# Interface substitutions in a nanobody designed against a FeoA-like protein

The target was a FeoA-like domain-containing protein from Alphaproteobacteria, of a family associated with ferrous iron transport. Its binding site combined β-strands with a neighboring, largely hydrophobic helical surface.

Target sequence: MNMTTPVSTLREGFKGIVKNIDLEPIMKKRLIELGITPETKLTVVNKQKSGYMIIATENFKLAFDSYIAKHIIVQPIN

Starting nanobody sequence: DVQLVESGGGLVNPGGSLRLSCAASGRTFSRLNMGWFRQAPGKEREFVVAILSNGNTLDAVSLEGRFTISRDNAKNTVYLQINSLRPEDTAVYYCASVSGSSSRLVVLDEDFDYWGQGTLVTVSS

This is the structural model for those sequences.
Amino acid sequence: MNMTTPVSTLREGFKGIVKNIDLEPIMKKRLIELGITPETKLTVVNKQKSGYMIIATENFKLAFDSYIAKHIIVQPIN
Amino acid sequence: DVQLVESGGGLVNPGGSLRLSCAASGRTFSRLNMGWFRQAPGKEREFVVAILSNGNTLDAVSLEGRFTISRDNAKNTVYLQINSLRPEDTAVYYCASVSGSSSRLVVLDEDFDYWGQGTLVTVSS
Repeated sequence: MNMTTPVSTLREGFKGIVKNIDLEPIMKKRLIELGITPETKLTVVNKQKSGYMIIATENFKLAFDSYIAKHIIVQPIN
Repeated sequence: DVQLVESGGGLVNPGGSLRLSCAASGRTFSRLNMGWFRQAPGKEREFVVAILSNGNTLDAVSLEGRFTISRDNAKNTVYLQINSLRPEDTAVYYCASVSGSSSRLVVLDEDFDYWGQGTLVTVSS
């Protein structure tokens, strides 16, 4: 079984594949509608000292706070 | 419902500084996420910085901290301070806002509902 980690633990410039979204149904639905689903590849574009992250998918960039970042579970691609 | 008017663009020398302003009217300013974007000739519009309704800021790492956003809720105004200007910073700079926003999750490419007309910054070479 490959190791998984919250996306919040990845360094800027690193990539991960989404494996699970451990969030409330409303927020999980919002992320899925935006295209953040299991097997989606994310790139960590920027990490702010506040805990916000900017991530990129193939189609768009989005920012989310540390709460969301701690509950999107990814498999790192190193 | 929100009108945004940028000002402060102009011609500057490399290494100089410039402060752009974005005056907002209409909706309650303090509840908006506000951002600055720019578009250089022949390029796609790109995200520069944002200030969220909760006061947190987001910035593009490629700009090396040279761009600082601030807001004055009493004046319904956002500012963009640009330091150490380089020729590649030449672009039209746009102020933008998102209404009805969550500060927890923001889509930086398409969630901004309201846009100003832009102000041109030219850095001589």

All structures and binding outcomes reported here came from computational prediction, and none was measured. Numbering is sequential along each chain and follows no antibody scheme.

In the starting model, the binder's CDR3 loop ran along target residues Lys61 to Asp65, joined to them by backbone hydrogen bonds. Its CDR2 loop lay against target Asn46, Gln48 and Tyr52. Each candidate was built from, and compared with, the best design up to that point, called the template.

## Leucine in place of Asn54, valine in place of Ser103

There was reason to expect much weaker binding from the Leu54/Val103 candidate. Both original residues had hydrogen-bonded to target Tyr52, Ser103 through its backbone. Leucine's side chain cannot replace asparagine's bond, but the candidate could not be placed reliably, so this explanation remained an inference.

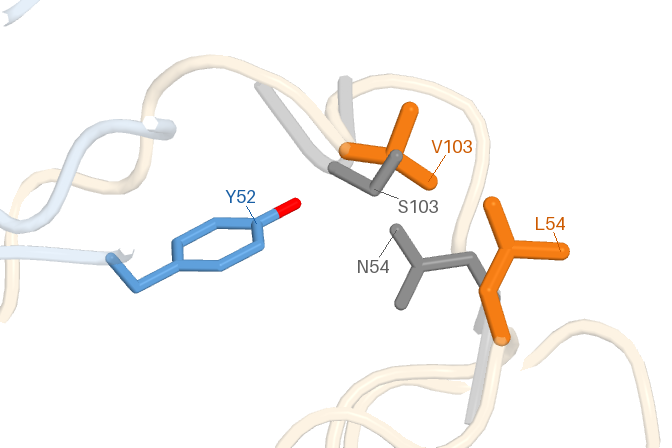
Leu54 and Val103 near target Tyr52, with old side chains gray, new ones orange and target residues blue. Only one of the repeated predictions is pictured each time, with dashes for its possible hydrogen bonds; the text follows the consensus of the predictions, so the two can differ.

## Aspartate in place of Leu105, arginine in place of Leu108

Relative to the template, predicted binding deteriorated sharply with Asp105 and Arg108. Leu105 had nestled among target Met27, Arg30, Leu31, Leu34, Leu62 and Phe64, and Leu108 against Ile54, Lys61 and Ala63. No dependable complex emerged, plausibly because burying charges on these mostly nonpolar surfaces is costly.

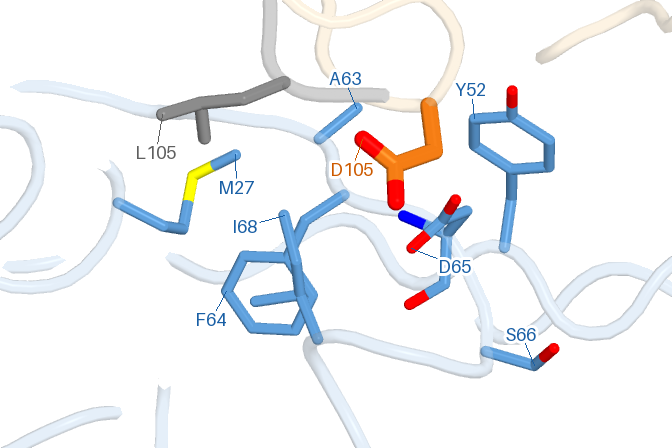
Asp105, overlaid on the template's pose, near target Met27, Phe64 and Ile68.

## Methionine in place of Leu105, isoleucine in place of Val106

Predicted affinity went up for the Met105/Ile106 candidate, which became the template. Methionine kept target Leu31 and Leu62 and reached Ile68, while giving up leucine's other contacts. Ile106 retained the backbone hydrogen bond with target Ala63. A flexible, unbranched side chain may have suited the hydrophobic patch, although the contacts alone did not explain the gain.

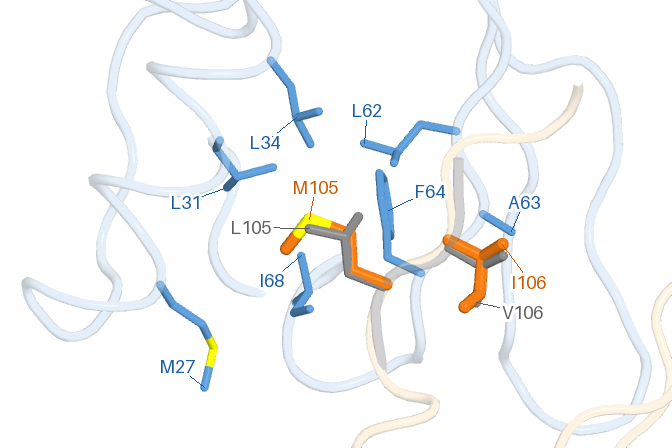
Met105 and Ile106 with target Leu31, Leu62, Ala63 and Ile68.

## Proline in place of Ile106, phenylalanine in place of Leu108

When Pro106 and Phe108 were evaluated, the prediction was strongly unfavorable. The replaced residues had formed backbone hydrogen bonds with target Ala63 and Lys61, and the new binding geometry was uncertain. Proline lacks a backbone NH and could have interrupted this pairing, while phenylalanine may have crowded target Ile54.

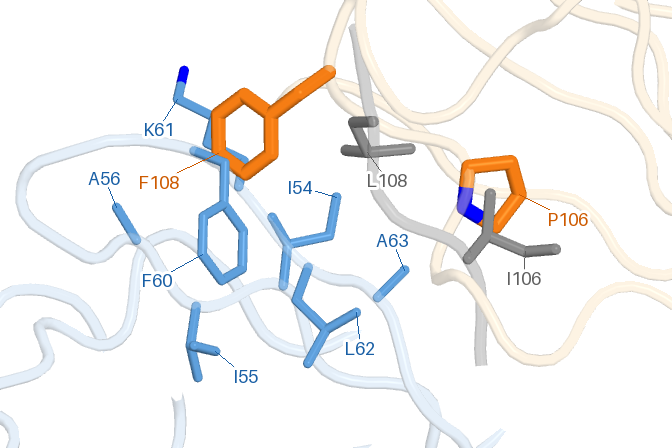
Pro106 and Phe108, overlaid on the template's pose, near target Ile54, Lys61 and Ala63.

## Threonine in place of Asp59, glycine in place of Arg104

In the modelled complex, the Thr59/Gly104 candidate bound far less favorably than the template. Thr59 only grazed target Asn46 and Gln48, to which Asp59's backbone had hydrogen-bonded. Gly104 kept the backbone bond with target Asp65 but lost arginine's salt bridge to it and its contact with Tyr67. These losses apparently outweighed a contact between binder Leu108 and target Ala63.

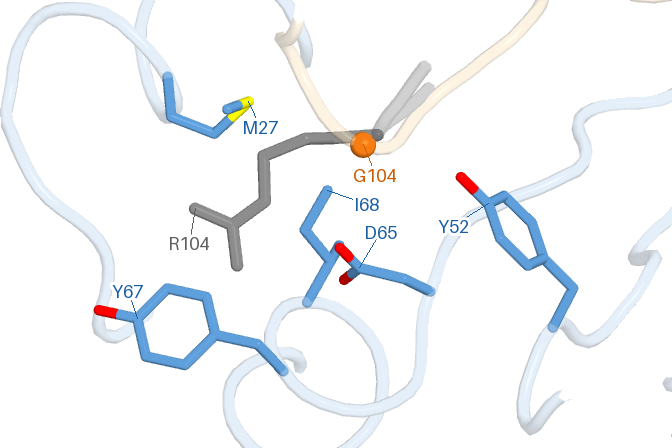
Gly104 with target Asp65 and Tyr67.

## Asparagine in place of Asp59, threonine in place of Glu110

Stronger binding was expected from the Asn59/Thr110 candidate, which was carried forward. Asn59 hydrogen-bonded to target Gln48, replacing the backbone bonds to Asn46 and Gln48, and binder Asp109 gained contact with target Phe60. Position 110 made no lasting contact before or after. An amide, able to both donate and accept hydrogen bonds, may have suited Gln48, but both substitutions removed a negative charge and neither was isolated.

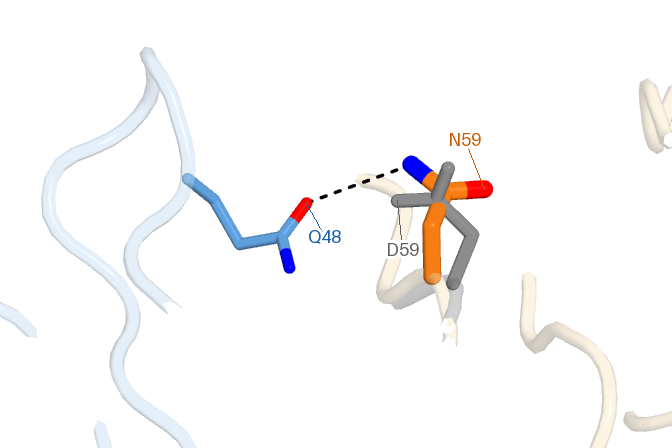
Asn59 beside target Gln48.

## Aspartate in place of Asn56, tryptophan in place of Asn59

Compared with the template, computed binding declined with Asp56 and Trp59. Asp56 still rested against target Ser50 and Tyr52. Trp59 exchanged asparagine's bond to target Gln48 for backbone bonds to Asn46 and Gln48. Binder Asn54 lost its hydrogen bond to target Tyr52, suggesting a disturbance of CDR2.

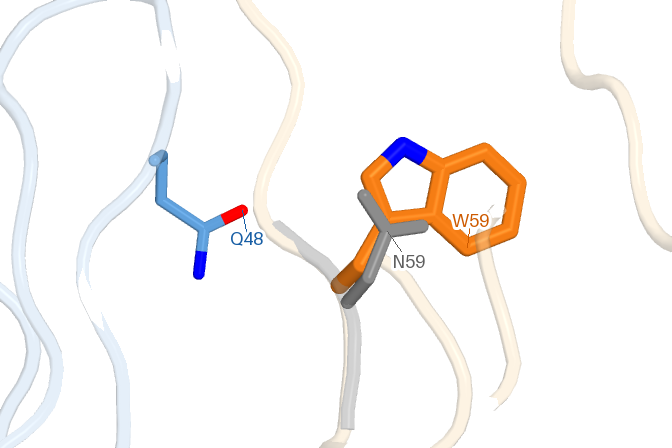
Trp59 beside target Gln48.

## Valine in place of Leu58, leucine in place of Met105

Predicted affinity fell steeply for the Val58/Leu105 candidate. The shorter Val58 kept target Tyr52 but exchanged Ala63 for Ile54, while binder Leu108 picked up Ala63. Leu105 kept target Leu31 and Ile68, lost Arg30 and Leu62, and gained Phe64. These rearrangements did not readily explain so large a drop.

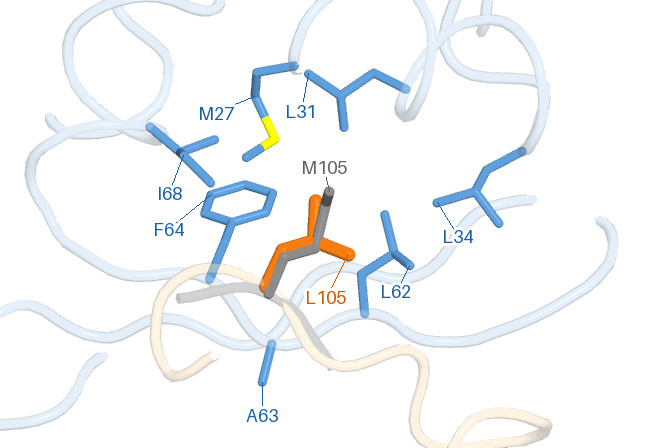
Leu105 with target Leu31, Leu62, Phe64 and Ile68.

## Glutamine in place of Asn59, histidine in place of Leu108

The Gln59/His108 candidate drew a strongly unfavorable prediction, and its position on the target was unresolved. Glutamine's extra length may have misaligned the hydrogen bond to target Gln48. Histidine's polar ring may have been a poor replacement for leucine against target Ile54 and Lys61.

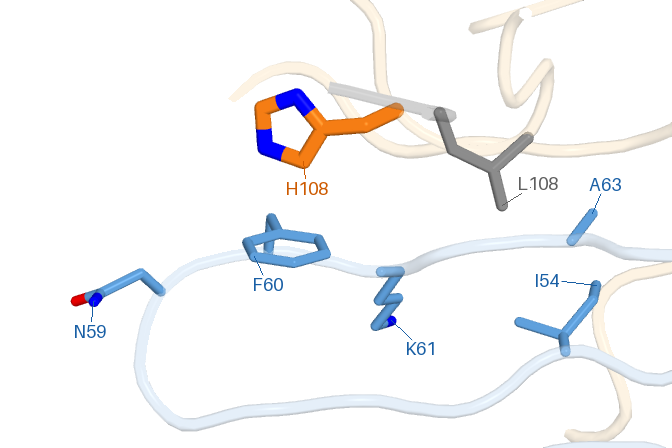
His108, overlaid on the template's pose, near target Ile54, Lys61 and Ala63.

## Proline in place of Ser53, leucine in place of Met105

In the model, the Pro53/Leu105 candidate bound much less favorably than the template. Position 53 stayed clear of the target, yet neighboring Asn54 lost its bond to target Tyr52, perhaps because proline constrained the loop. Leu105 exchanged target Leu62 and Ile68 for Met27 and Phe64, and binder Arg104 picked up Ile68. Both returns to leucine thus lost Leu62, though each came with another substitution.

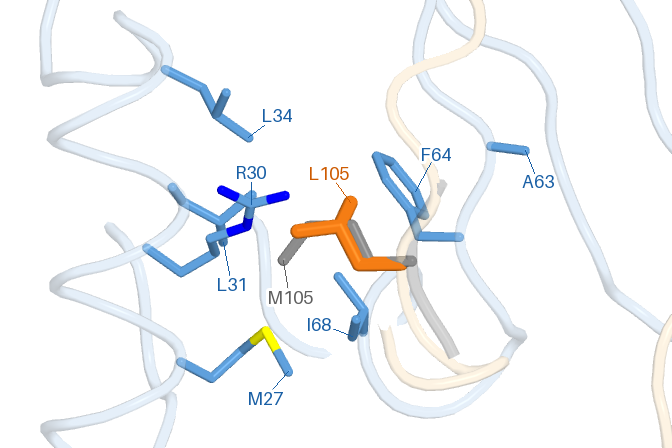
Leu105 with target Met27, Arg30, Leu31 and Phe64.

## Arginine in place of Thr57, lysine in place of Arg104

There were grounds to expect far weaker binding with Arg57 and Lys104, for which no credible complex was obtained. Thr57 had only brushed target Gln48, whereas Arg104 had engaged target Asp65 and Tyr67. Lysine preserved the charge but lacks arginine's flat guanidinium group. That difference, or the added bulk and charge at position 57, could have been responsible.

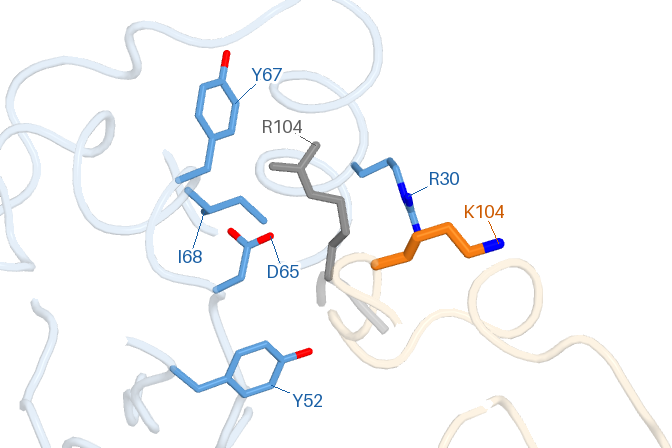
Lys104 near target Asp65 and Tyr67.

## Isoleucine in place of Leu52, aspartate in place of Asn59

Relative to the template, modelled binding worsened with Ile52 and Asp59. Ile52 maintained contact with target Tyr52. Asp59 lost the hydrogen bond to target Gln48 and made a backbone bond to Asn46 instead. This was consistent with a preference for asparagine, although isoleucine may also have contributed.

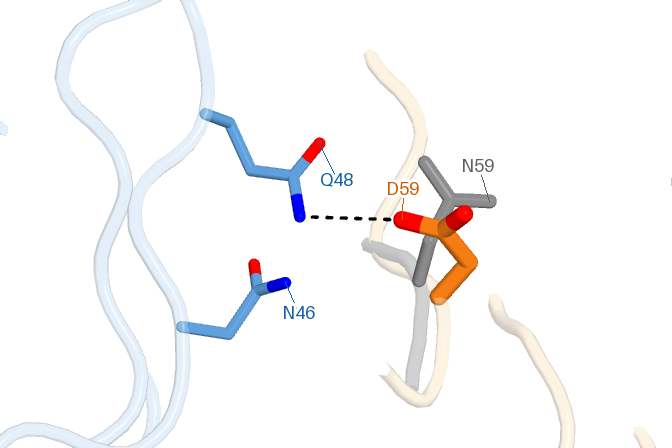
Asp59 with target Asn46 and Gln48.

## Phenylalanine in place of Ile106, glutamate in place of Asp109

Predicted affinity went down for the Phe106/Glu109 candidate. Both residues kept their hydrogen bonds to the target backbone and added contact, Phe106 with Ala63 and Glu109 with Lys61. However, binder Leu58 shifted from target Ala63 to Gln48, and binder Val107 lost target Leu62, although Met105 gained Phe64. The larger side chains may have displaced their neighbors.

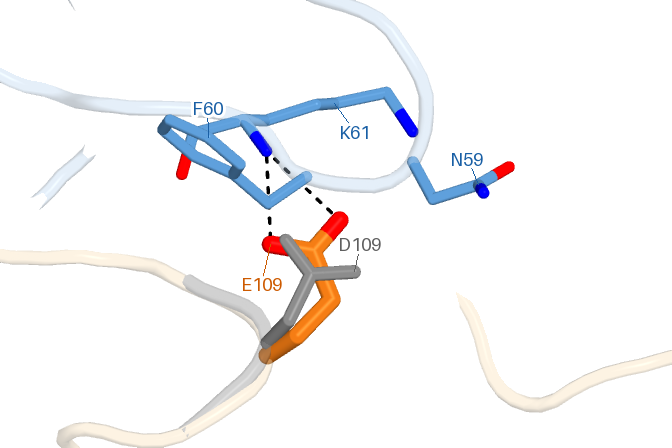
Glu109 with target Phe60 and Lys61.

## Alanine in place of Leu52, histidine in place of Arg104

Evaluation of Ala52 and His104 gave a strongly unfavorable prediction. The small Ala52 scarcely reached target Tyr52, and binder Asn54 lost its bond to that residue. His104 kept the backbone pairing and added contacts with target Met27 and Ile68, but offered Asp65 a hydrogen bond instead of a salt bridge. Binder Val107 also lost target Phe60. New contacts from binder Thr57, Leu58 and Met105 evidently did not compensate.

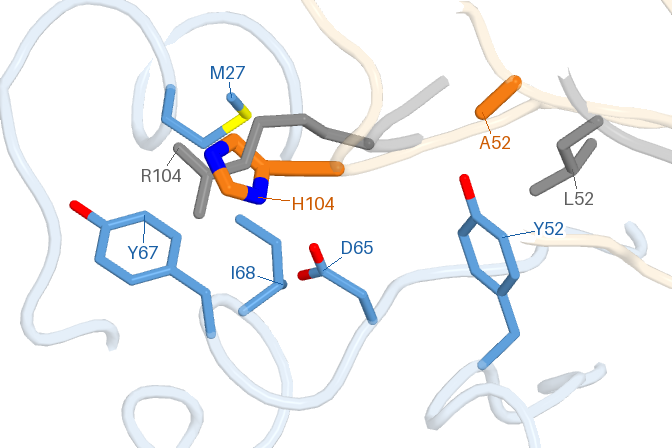
Ala52 and His104 with target Tyr52, Asp65 and Tyr67.

## Serine in place of Leu58, asparagine in place of Arg104

The Ser58/Asn104 candidate was modelled to bind far less favorably than the template and could not be positioned with confidence. Serine was probably too small and polar to cover target Tyr52 and Ala63 as leucine had. Neutral asparagine could not reproduce the salt bridge to target Asp65.

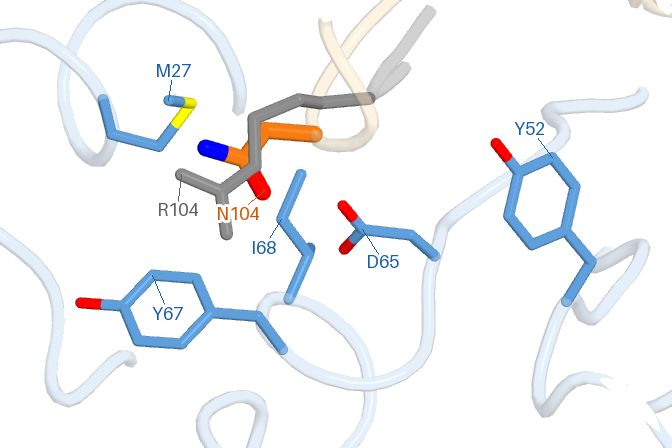
Asn104 near target Asp65 and Tyr67.

## Glycine in place of Asn59, glutamate in place of Ser103

Much weaker binding was expected with Gly59 and Glu103. Glycine lost the hydrogen bond to target Gln48, leaving only marginal contact there and at Asn46. Glu103 preserved the backbone bond to target Tyr52, but binder Asn54 lost its own. The damage therefore appeared to lie in CDR2, although the new charge could have contributed.

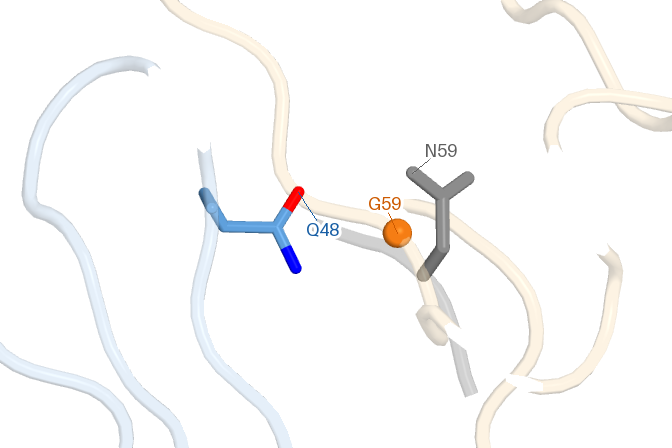
Gly59 near target Gln48.

## Tyrosine in place of Leu58, phenylalanine in place of Arg104

Against the template, predicted binding deteriorated greatly with Tyr58 and Phe104, and no reliable arrangement was found. Tyrosine may have been too bulky for leucine's space by target Tyr52 and Ala63. Phenylalanine offered a ring near target Tyr67 but no charge to pair with Asp65.

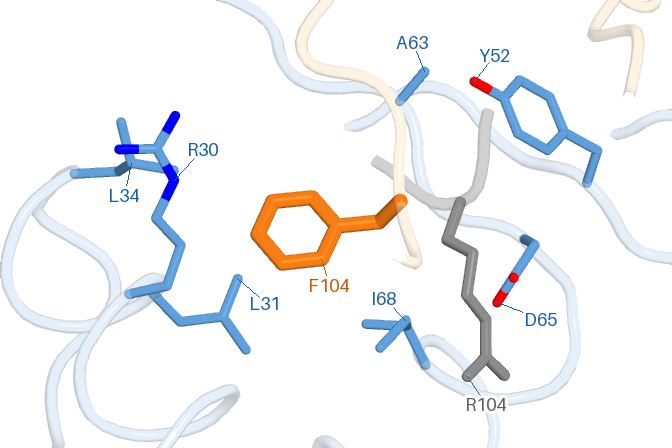
Phe104 near target Tyr52, Asp65 and Ile68.

## Phenylalanine in place of Leu52, glycine in place of Asp109

Predicted affinity decreased for the Phe52/Gly109 candidate. Gly109 gave up aspartate's contact with target Phe60 and its hydrogen bond to the Lys61 backbone. Phe52 still met target Tyr52, but binder Asn54 and Leu58 both lost it, possibly crowded out by the ring. Leu58 instead met target Gln48 and Ile54, and binder Met105 gained target Phe64.

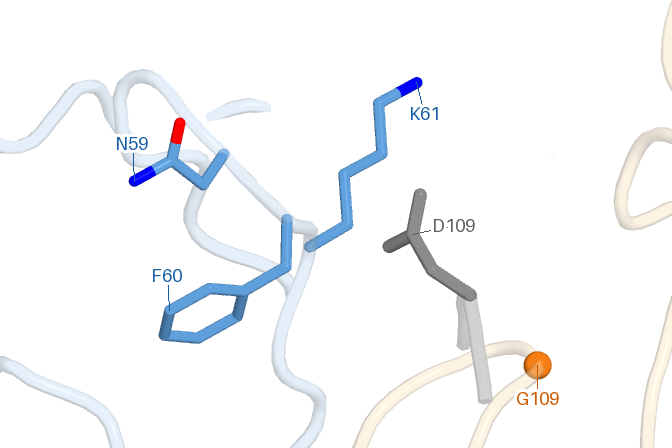
Gly109 near target Phe60 and Lys61.

## The final design

The best design carried asparagine in place of Asp59, methionine in place of Leu105, isoleucine in place of Val106 and threonine in place of Glu110. It was predicted to bind far better than the starting nanobody, with moderate confidence in the modelled interface.

Final sequence: DVQLVESGGGLVNPGGSLRLSCAASGRTFSRLNMGWFRQAPGKEREFVVAILSNGNTLNAVSLEGRFTISRDNAKNTVYLQINSLRPEDTAVYYCASVSGSSSRMIVLDTDFDYWGQGTLVTVSS

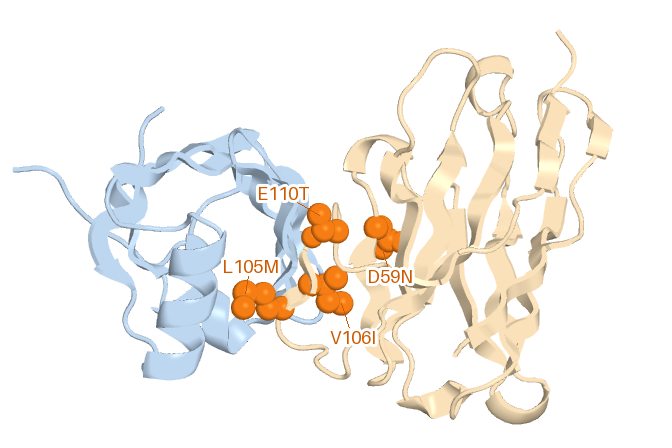
The final complex, with the target pale blue, the binder pale orange and side chains that differ from the start as orange spheres.

## What the target wants from a binder

Because substitutions came in pairs, preferences at single positions remained inferences. The predictions favored a CDR3 whose backbone paired with target Asp65, Ala63 and Lys61 through binder positions 104, 106 and 108. Along it, they favored arginine at 104 for the salt bridge to target Asp65, methionine at 105 for the patch around target Leu31, Leu62 and Ile68, and aliphatic side chains at 106 to 108. Aspartate at 109 supplied a further bond to the target backbone.

In CDR2, the predictions favored leucines at 52 and 58 against target Tyr52, asparagine at 54 to hydrogen-bond with it, and asparagine at 59 facing target Gln48. Every candidate seen to lose the Asn54 bond fared worse.

The predictions argued against replacing Arg104, introducing proline at 53 or 106, placing charges at 105 or 108, and putting aromatic rings in the aliphatic positions. Small, conservative substitutions offered no guarantee either, and added contacts did not reliably improve predicted binding.